Client: The target is a bacterial transcription factor zinc-finger domain-containing protein: MECPVCKEPMIILELDEVEIDYCAQCSGIWLDSGELELLLGEAGESLALEKAEVGEKSLRCPICMRKMKKVYMGSEKVLIDSCPAGHGLWFDEGELHQVILAASGPESRIASLLKSMFEDLEKK

The starting nanobody, numbered sequentially along the chain, is: QLQLVESGGGLVQAGGSMRLSCAASGSIIRLLMGWHRQAPGKQRELVAAILGVFTHRDDSVKGRFTISRDNTKNTVYLQMNSLKVEDTAVYYCARFVFYGGYYNYWGQGTQVTVSS

The two are predicted to dock like this:
């Protein structure tokens, strides 16, 4: 599977039953359909999606090559890419951490487990 | 430039266990770190990788090898259990950056020899 931005091969990384595809070039993350819910558990049940009307360039789904749609996720309205065929979600560097932090809070188990992956991104 | 020093290799009998260490000269937080190995006459192959709490393991070592890290010591570990003669190789610690499919830094390597 190639990165939607860099077109470089991505590496599959695992935590228990959760799989992510990680781009070592741009630090972006692809989550297959259902993986975000596994990662968040019950906190993910309240996660809202809103269509975003932005004039940004489109990325293509790394599975079906359809143009992805921009959507806002959660109360912080993190702008991410969603496959129109429902294959998954693309997160630019730091965006997955923002979603997890907003949905679960900084004291949550999952936010604590992922802290070392995203700790320095907020200093940019 | 990040310097990587492997240690912990040696001779072990088949079925045995061994733990490799990779000490980094600087922070490994946010870095994709891992281990490759190279048997004589073969190309290096990926064994395992770690980013935060997420890991990857080659199918040939799944269930037998475990990768871990200690960020306070800037060290990556490879715990190898149920070792086989086929695991005999030089093991290299690496930081992974995919520029044209190549990793941008290797340590000196540590020899692991599994005898029957």
């Amino acid at each position: 599977m190639e990165c939607p931005v860099c077109k470089e091969p991505m590496i599959i990384l695992e935590l228990d039953e959760v799989e992510i595809d990680y781009c070592a070039q741009c630090s972006g993350i692809w989550l297959d359909s259902g993986e975000l819910e596994l990662l968040l558990g019950e906190a993910g049940e309240s996660l809202a999606l809103e269509k975003a009307e932005v004039g940004e360039k489109s990325l293509r789904c790394p599975i079906c090559m359809r143009k992805m749609k921009k959507v806002y996720m959660g109360s912080e309205k993190v702008l991410i890419d969603s496959c129109p065929a429902g294959h998954g979600l693309w997160f630019d560097e730091g965006e997955l951490h923002q979603v997890i932090l907003a949905a679960s809070g900084p004291e949550s188990r999952i936010a604590s487990l992922l802290k070392s992956m995203f700790e320095d991104l907020e200093k940019k | 430039q990040l310097q990587l020093v492997e240690s912990g290799g040696g001779l072990v009998q088949a079925g045995g266990s061994m733990r490799l260490s990779c000490a980094a000269s600087g922070s490994i937080i946010r870095l994709l770190m891992g281990w490759h190995r190279q048997a004589p006459g073969k190309q290096r192959e990926l064994v395992a990788a770690i980013l935060g709490v997420f890991t990857h393991r080659d199918d040939s070592v799944k269930g037998r090898f475990t990768i871990s890290r200690d960020n306070t010591k800037n060290t990556v570990y490879l715990q190898m259990n149920s070792l086989k003669v086929e695991d005999t190789a030089v093991y290299y610690c690496a930081r992974f950056v995919f520029y044209g499919g190549y990793y941008n830094y290797w340590g000196q390597g540590t020899q692991v020899t599994v005898s029957s």

Consultant: Every structure and binding outcome here is a computational prediction, not a measurement.

Client: What happens with L to I at binder position 51? The leucine rests against target L13, Y22 and M117.

Consultant: This variant comes out behind in the prediction, so L51 stays. No reliable pose emerges, but branching next to the backbone may fit this spot poorly.

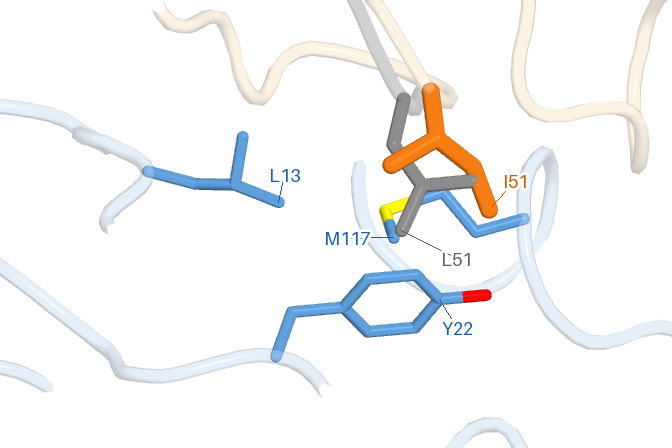
L to I at position 51, with the old side chain gray, the new one orange and target L13, Y22 and M117 blue. The close-ups each come from a single predicted structure, whose polar contacts are dashed; the discussion ignores those that don't recur across predictions.

Client: And F to G at position 98, in CDR3? The ring only grazes target E8, A24 and Q25.

Consultant: That is expected to help, and becomes the running best. Glycine still brushes target A24 and Q25, while binder F96 now meets target I11. Shedding a little-used ring may let the loop settle.

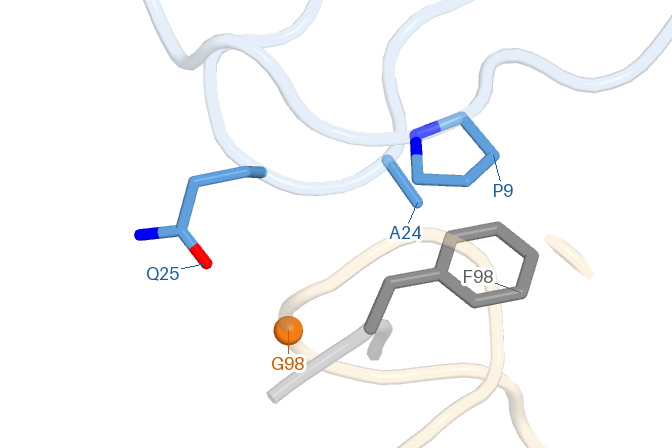
F to G at position 98, near target P9, A24 and Q25.

Client: What about R to I at position 30 with G to L at position 52? The arginine has a backbone hydrogen bond to target S116, contacts with F118 and E119, and a salt bridge to D120. The glycine skims target S116 and M117.

Consultant: The pair comes out far ahead in the prediction, and both carry forward. The pose shifts: binder I30 just reaches target L121, while binder L52 lies against the target helix at L114, M117 and F118. Binder V53, F54 and H56 gain target L114, V18 and L13, respectively. Binder L51 and F54 leave target M117, and binder K62 loses its salt bridge to target E14. Covering the hydrophobic helix face probably helps, though this variant cannot separate the substitutions.

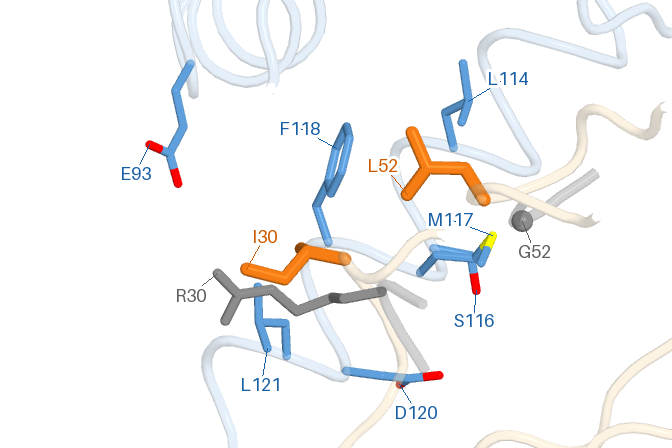
R to I at position 30 and G to L at position 52, near target L114, M117, F118, D120 and L121.

Client: How does F to I at position 96 fare? That phenylalanine hardly reaches target A24.

Consultant: It is computed to be favorable and joins the running best. Isoleucine makes equally faint contact, but binder Y99 gains packing with target C23 and hydrogen bonds to the backbones of P9 and A24. The benefit seems indirect, perhaps through loop positioning.

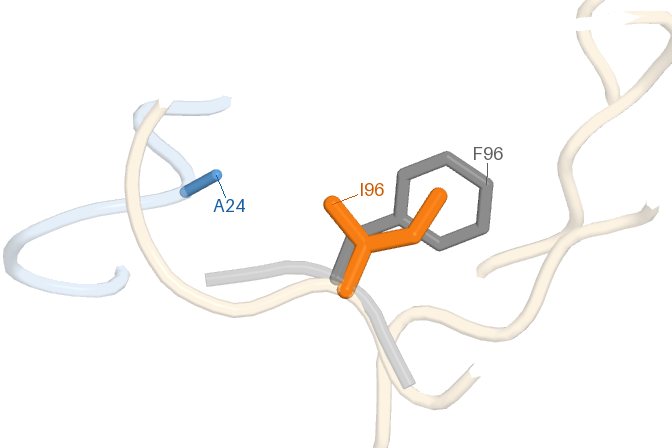
F to I at position 96, beside target A24.

Client: What of L to G at position 52, where leucine covers target L114, M117 and F118?

Consultant: That is expected to hurt greatly, so L52 stays. Glycine merely brushes target M117. Binder F54 trades target V18 for L39, and binder H56 and Y99 lose contacts. This isolates position 52 and suggests its hydrophobic side chain matters greatly.

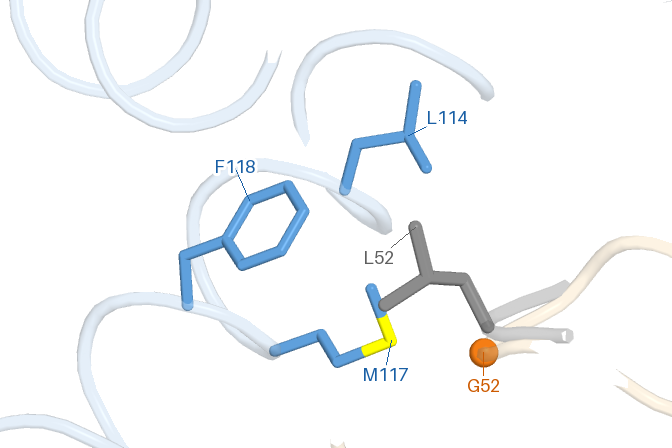
L to G at position 52, facing target L114, M117 and F118.

Client: And F to L at position 54? The ring sits among target L13, E14, L15, V18, I20 and L114.

Consultant: The prediction puts it behind the running best. Leucine keeps much of that packing but misses target V18 and L114, and binder H56 and Y99 also lose contacts. It is suitably hydrophobic but probably too small.

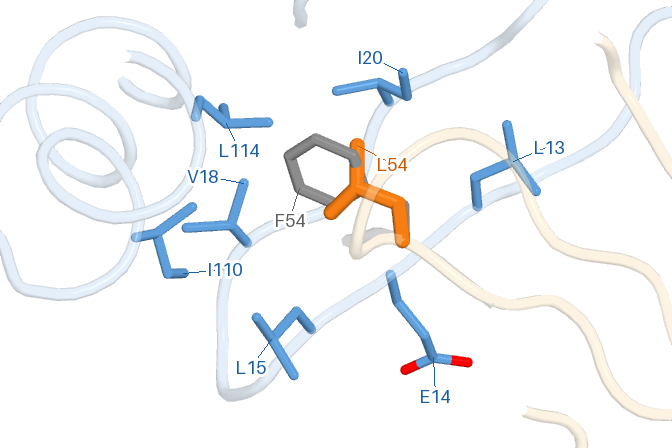
F to L at position 54, among target L13, L15, V18, I20 and L114.

Client: What does G to F at position 98 do? The glycine now shares a backbone hydrogen bond with target A24.

Consultant: It is computed to be unfavorable, so G98 remains. The phenylalanine leans on target A24, but binder Y99 loses target E8, C23 and its hydrogen bond to P9. Bulk here appears to displace the neighboring tyrosine.

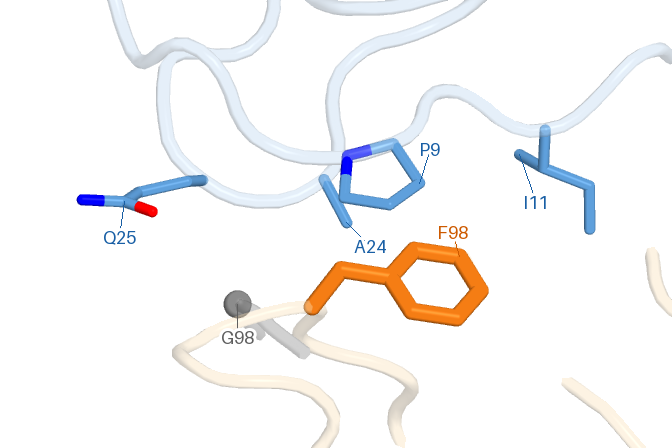
G to F at position 98, near target P9, I11, A24 and Q25.

Client: How about S to M at position 27 with A to Y at position 49? The serine has no consistent target contact, and the alanine grazes target L13.

Consultant: Together they come out far behind in the prediction, and neither is kept. There is no dependable pose. Tyrosine might crowd the target strand, but either substitution could be responsible.

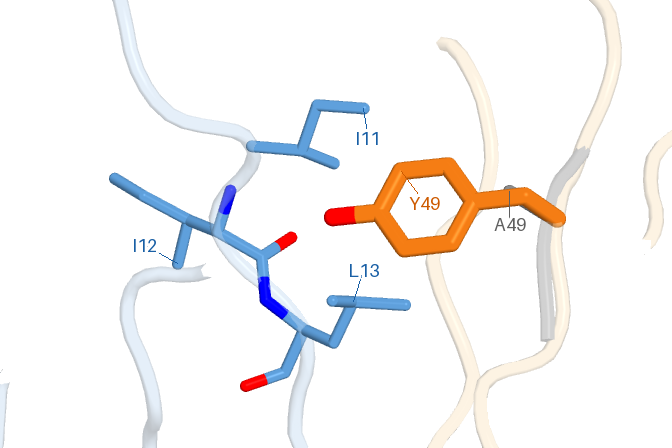
A to Y at position 49, overlaid on the earlier pose near target I11, I12 and L13.

Client: And I to M at position 29 with F to R at position 54? The isoleucine contacts target L121, and the phenylalanine occupies the patch around target L13, L15 and I20.

Consultant: This pair is expected to hurt badly and is dropped. The binder cannot be placed with confidence. Putting a charge in a hydrophobic patch is a plausible cause, though methionine's share is unknown.

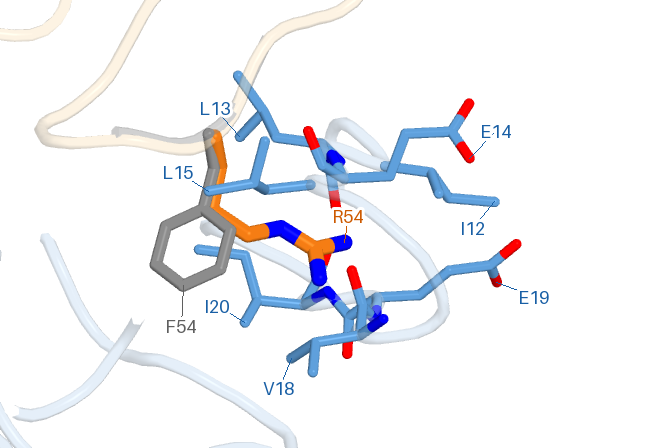
F to R at position 54, overlaid on the earlier pose near target L13, L15, V18 and I20.

Client: What about L to N at position 52 with V to A at position 53? The leucine meets target L114, M117 and F118, and the valine meets target L15, L113 and L114.

Consultant: The combination is computed to be strongly unfavorable, leaving the running best unchanged. Asparagine only skims target L114 and M117, and alanine retains just target L15. Added polarity and reduced size may both cost hydrophobic packing.

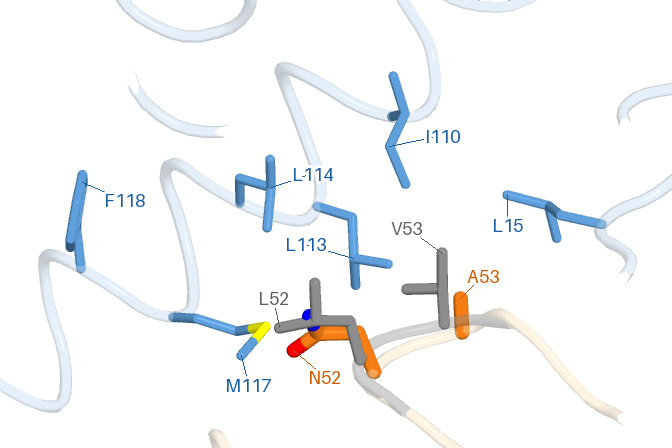
L to N at position 52 and V to A at position 53, near target L15, L113, L114, M117 and F118.

Client: And V to N at position 53 alone, where valine bridges target L15, L113 and L114?

Consultant: It falls far behind in the prediction, so V53 stays. Asparagine contacts target M117 instead, and binder L52 and F54 both lose target L114. A polar amide probably finds no good partner among those leucines.

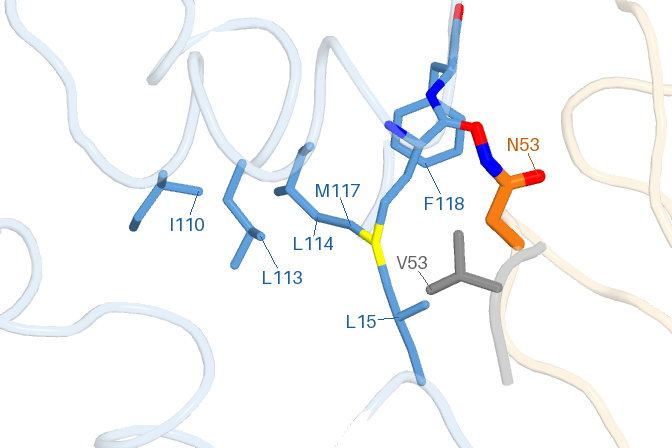
V to N at position 53, near target L15, L113, L114 and M117.

Client: What happens with F to N at position 54? The ring spans the target's strands, around L13 and I20, and its helix at L114.

Consultant: That is expected to hurt severely and is not kept. No trustworthy pose is available, but a small polar amide seems a poor replacement for a broad nonpolar ring.

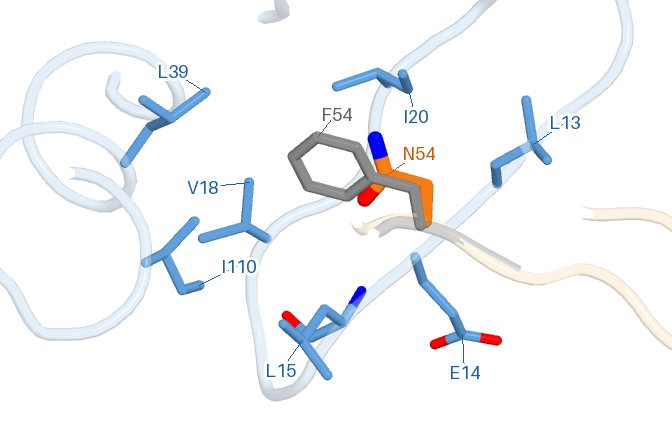
F to N at position 54, overlaid on the earlier pose near target L13, L15, V18 and I20.

Client: And F to Y at position 54, starting from those same contacts?

Consultant: The prediction places it far behind, and F54 stays. Tyrosine holds target L13, E14, L15 and I20 but loses V18 and L114, while binder Y99 loses its hydrogen bonds to the target backbone. The added hydroxyl may be hard to accommodate in this nonpolar patch, shifting the binder.

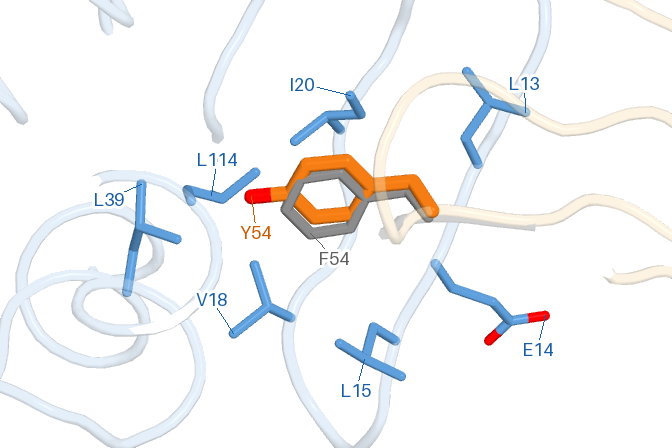
F to Y at position 54, among target L13, L15, V18, I20 and L114.

Client: How does F to H at position 54 compare, given phenylalanine's contacts with target L15, V18 and their neighbors?

Consultant: It is computed to be highly unfavorable and is set aside. The pose is too uncertain to read, though histidine's ring is probably too small and polar.

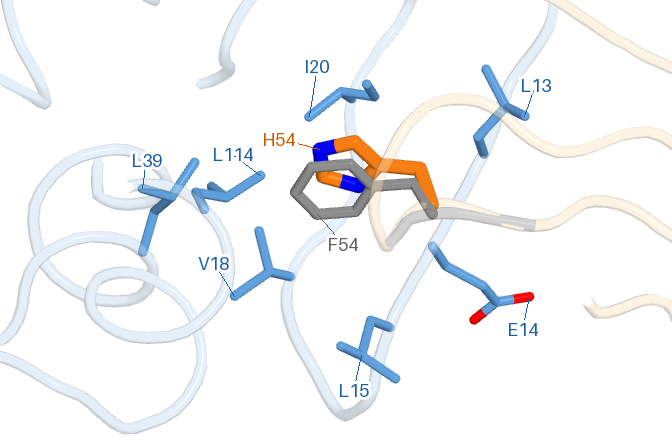
F to H at position 54, overlaid on the earlier pose near target L13, L15, V18, I20 and L114.

Client: What of V to F at position 53, where valine nestles against target L15, L113 and L114?

Consultant: This variant is expected to hurt considerably, so valine remains. The ring keeps those contacts and adds target M117, but binder L52 loses target F118, and binder F54 loses target V18 and L114 while gaining L39. The extra bulk seems to dislodge its neighbors.

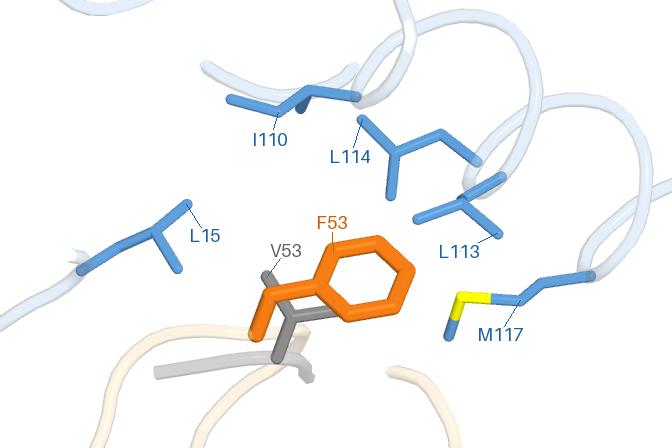
V to F at position 53, near target L15, L113, L114 and M117.

Client: And A to F at position 49? The alanine makes only glancing contact with target L13.

Consultant: It comes out far behind in the prediction, and A49 stays. Phenylalanine reaches target I11, but binder H56 loses target I11 and L13, and binder Y99 loses packing with target P9. The ring likely takes space the histidine needs.

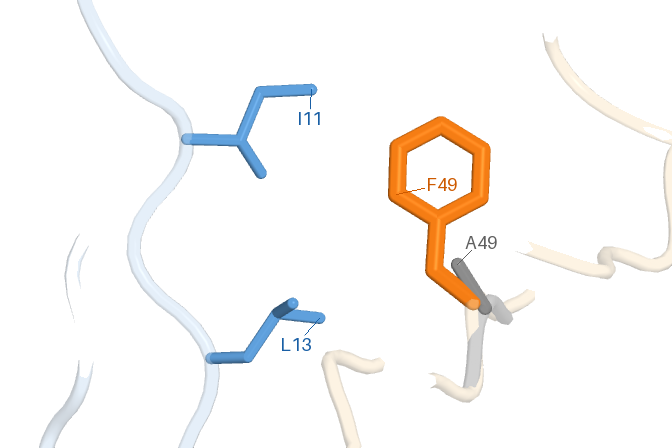
A to F at position 49, with the old binder overlaid on the new pose near target I11 and L13.

Client: What about F to Q at position 54, where the ring contacts target L13, E14, L15, V18, I20 and L114?

Consultant: That is computed to be very unfavorable and is not carried forward. No convincing pose results. Glutamine's flexible, polar side chain presumably cannot reproduce the ring's packing.

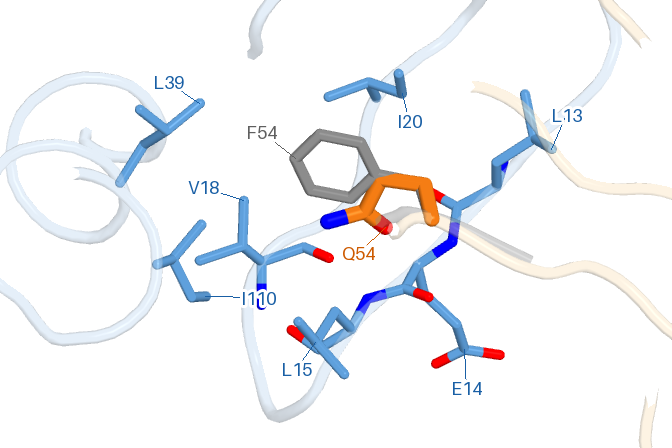
F to Q at position 54, overlaid on the earlier pose near target L13, L15, V18 and I20.

Client: Which design is best overall?

Consultant: The one combining R to I at position 30, G to L at position 52, F to I at position 96 and F to G at position 98. It comes out far ahead of the start in the prediction, with a confidently modelled interface.

Its sequence is: QLQLVESGGGLVQAGGSMRLSCAASGSIIILLMGWHRQAPGKQRELVAAILLVFTHRDDSVKGRFTISRDNTKNTVYLQMNSLKVEDTAVYYCARIVGYGGYYNYWGQGTQVTVSS

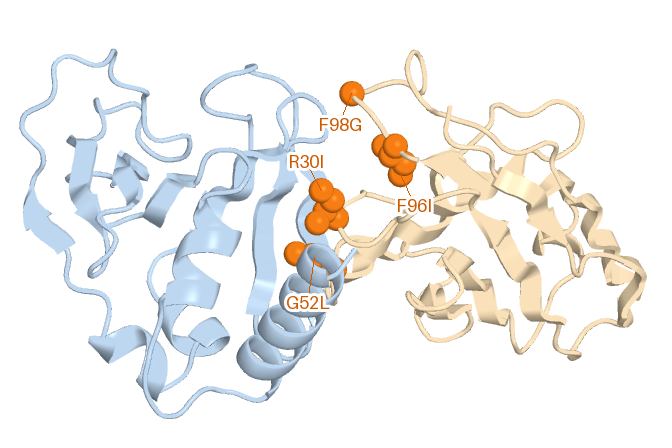
The final complex, with the target pale blue, the binder pale orange and the side chains that differ from the start as orange spheres.

Client: So what does this target want from a binder?

Consultant: The predictions favor a closely fitted hydrophobic CDR2 across the target's strands and helix: leucines at binder positions 51 and 52, compact valine at 53 and phenylalanine at 54. Beside them, binder T55 and H56 hydrogen-bond to the target backbone at E14 and I12. In CDR3, they favor I96 and G98, apparently letting Y99 lie along target P9, C23 and A24. In CDR1, binder I29 and L32 contact target L121 and Y22, while the separate value of binder I30 is unknown.

They disfavor polar side chains across binder positions 52 to 54, glycine at 52, isoleucine at 51 and bulky rings at 49, 53 or 98. At position 54, even leucine or tyrosine is expected to hurt.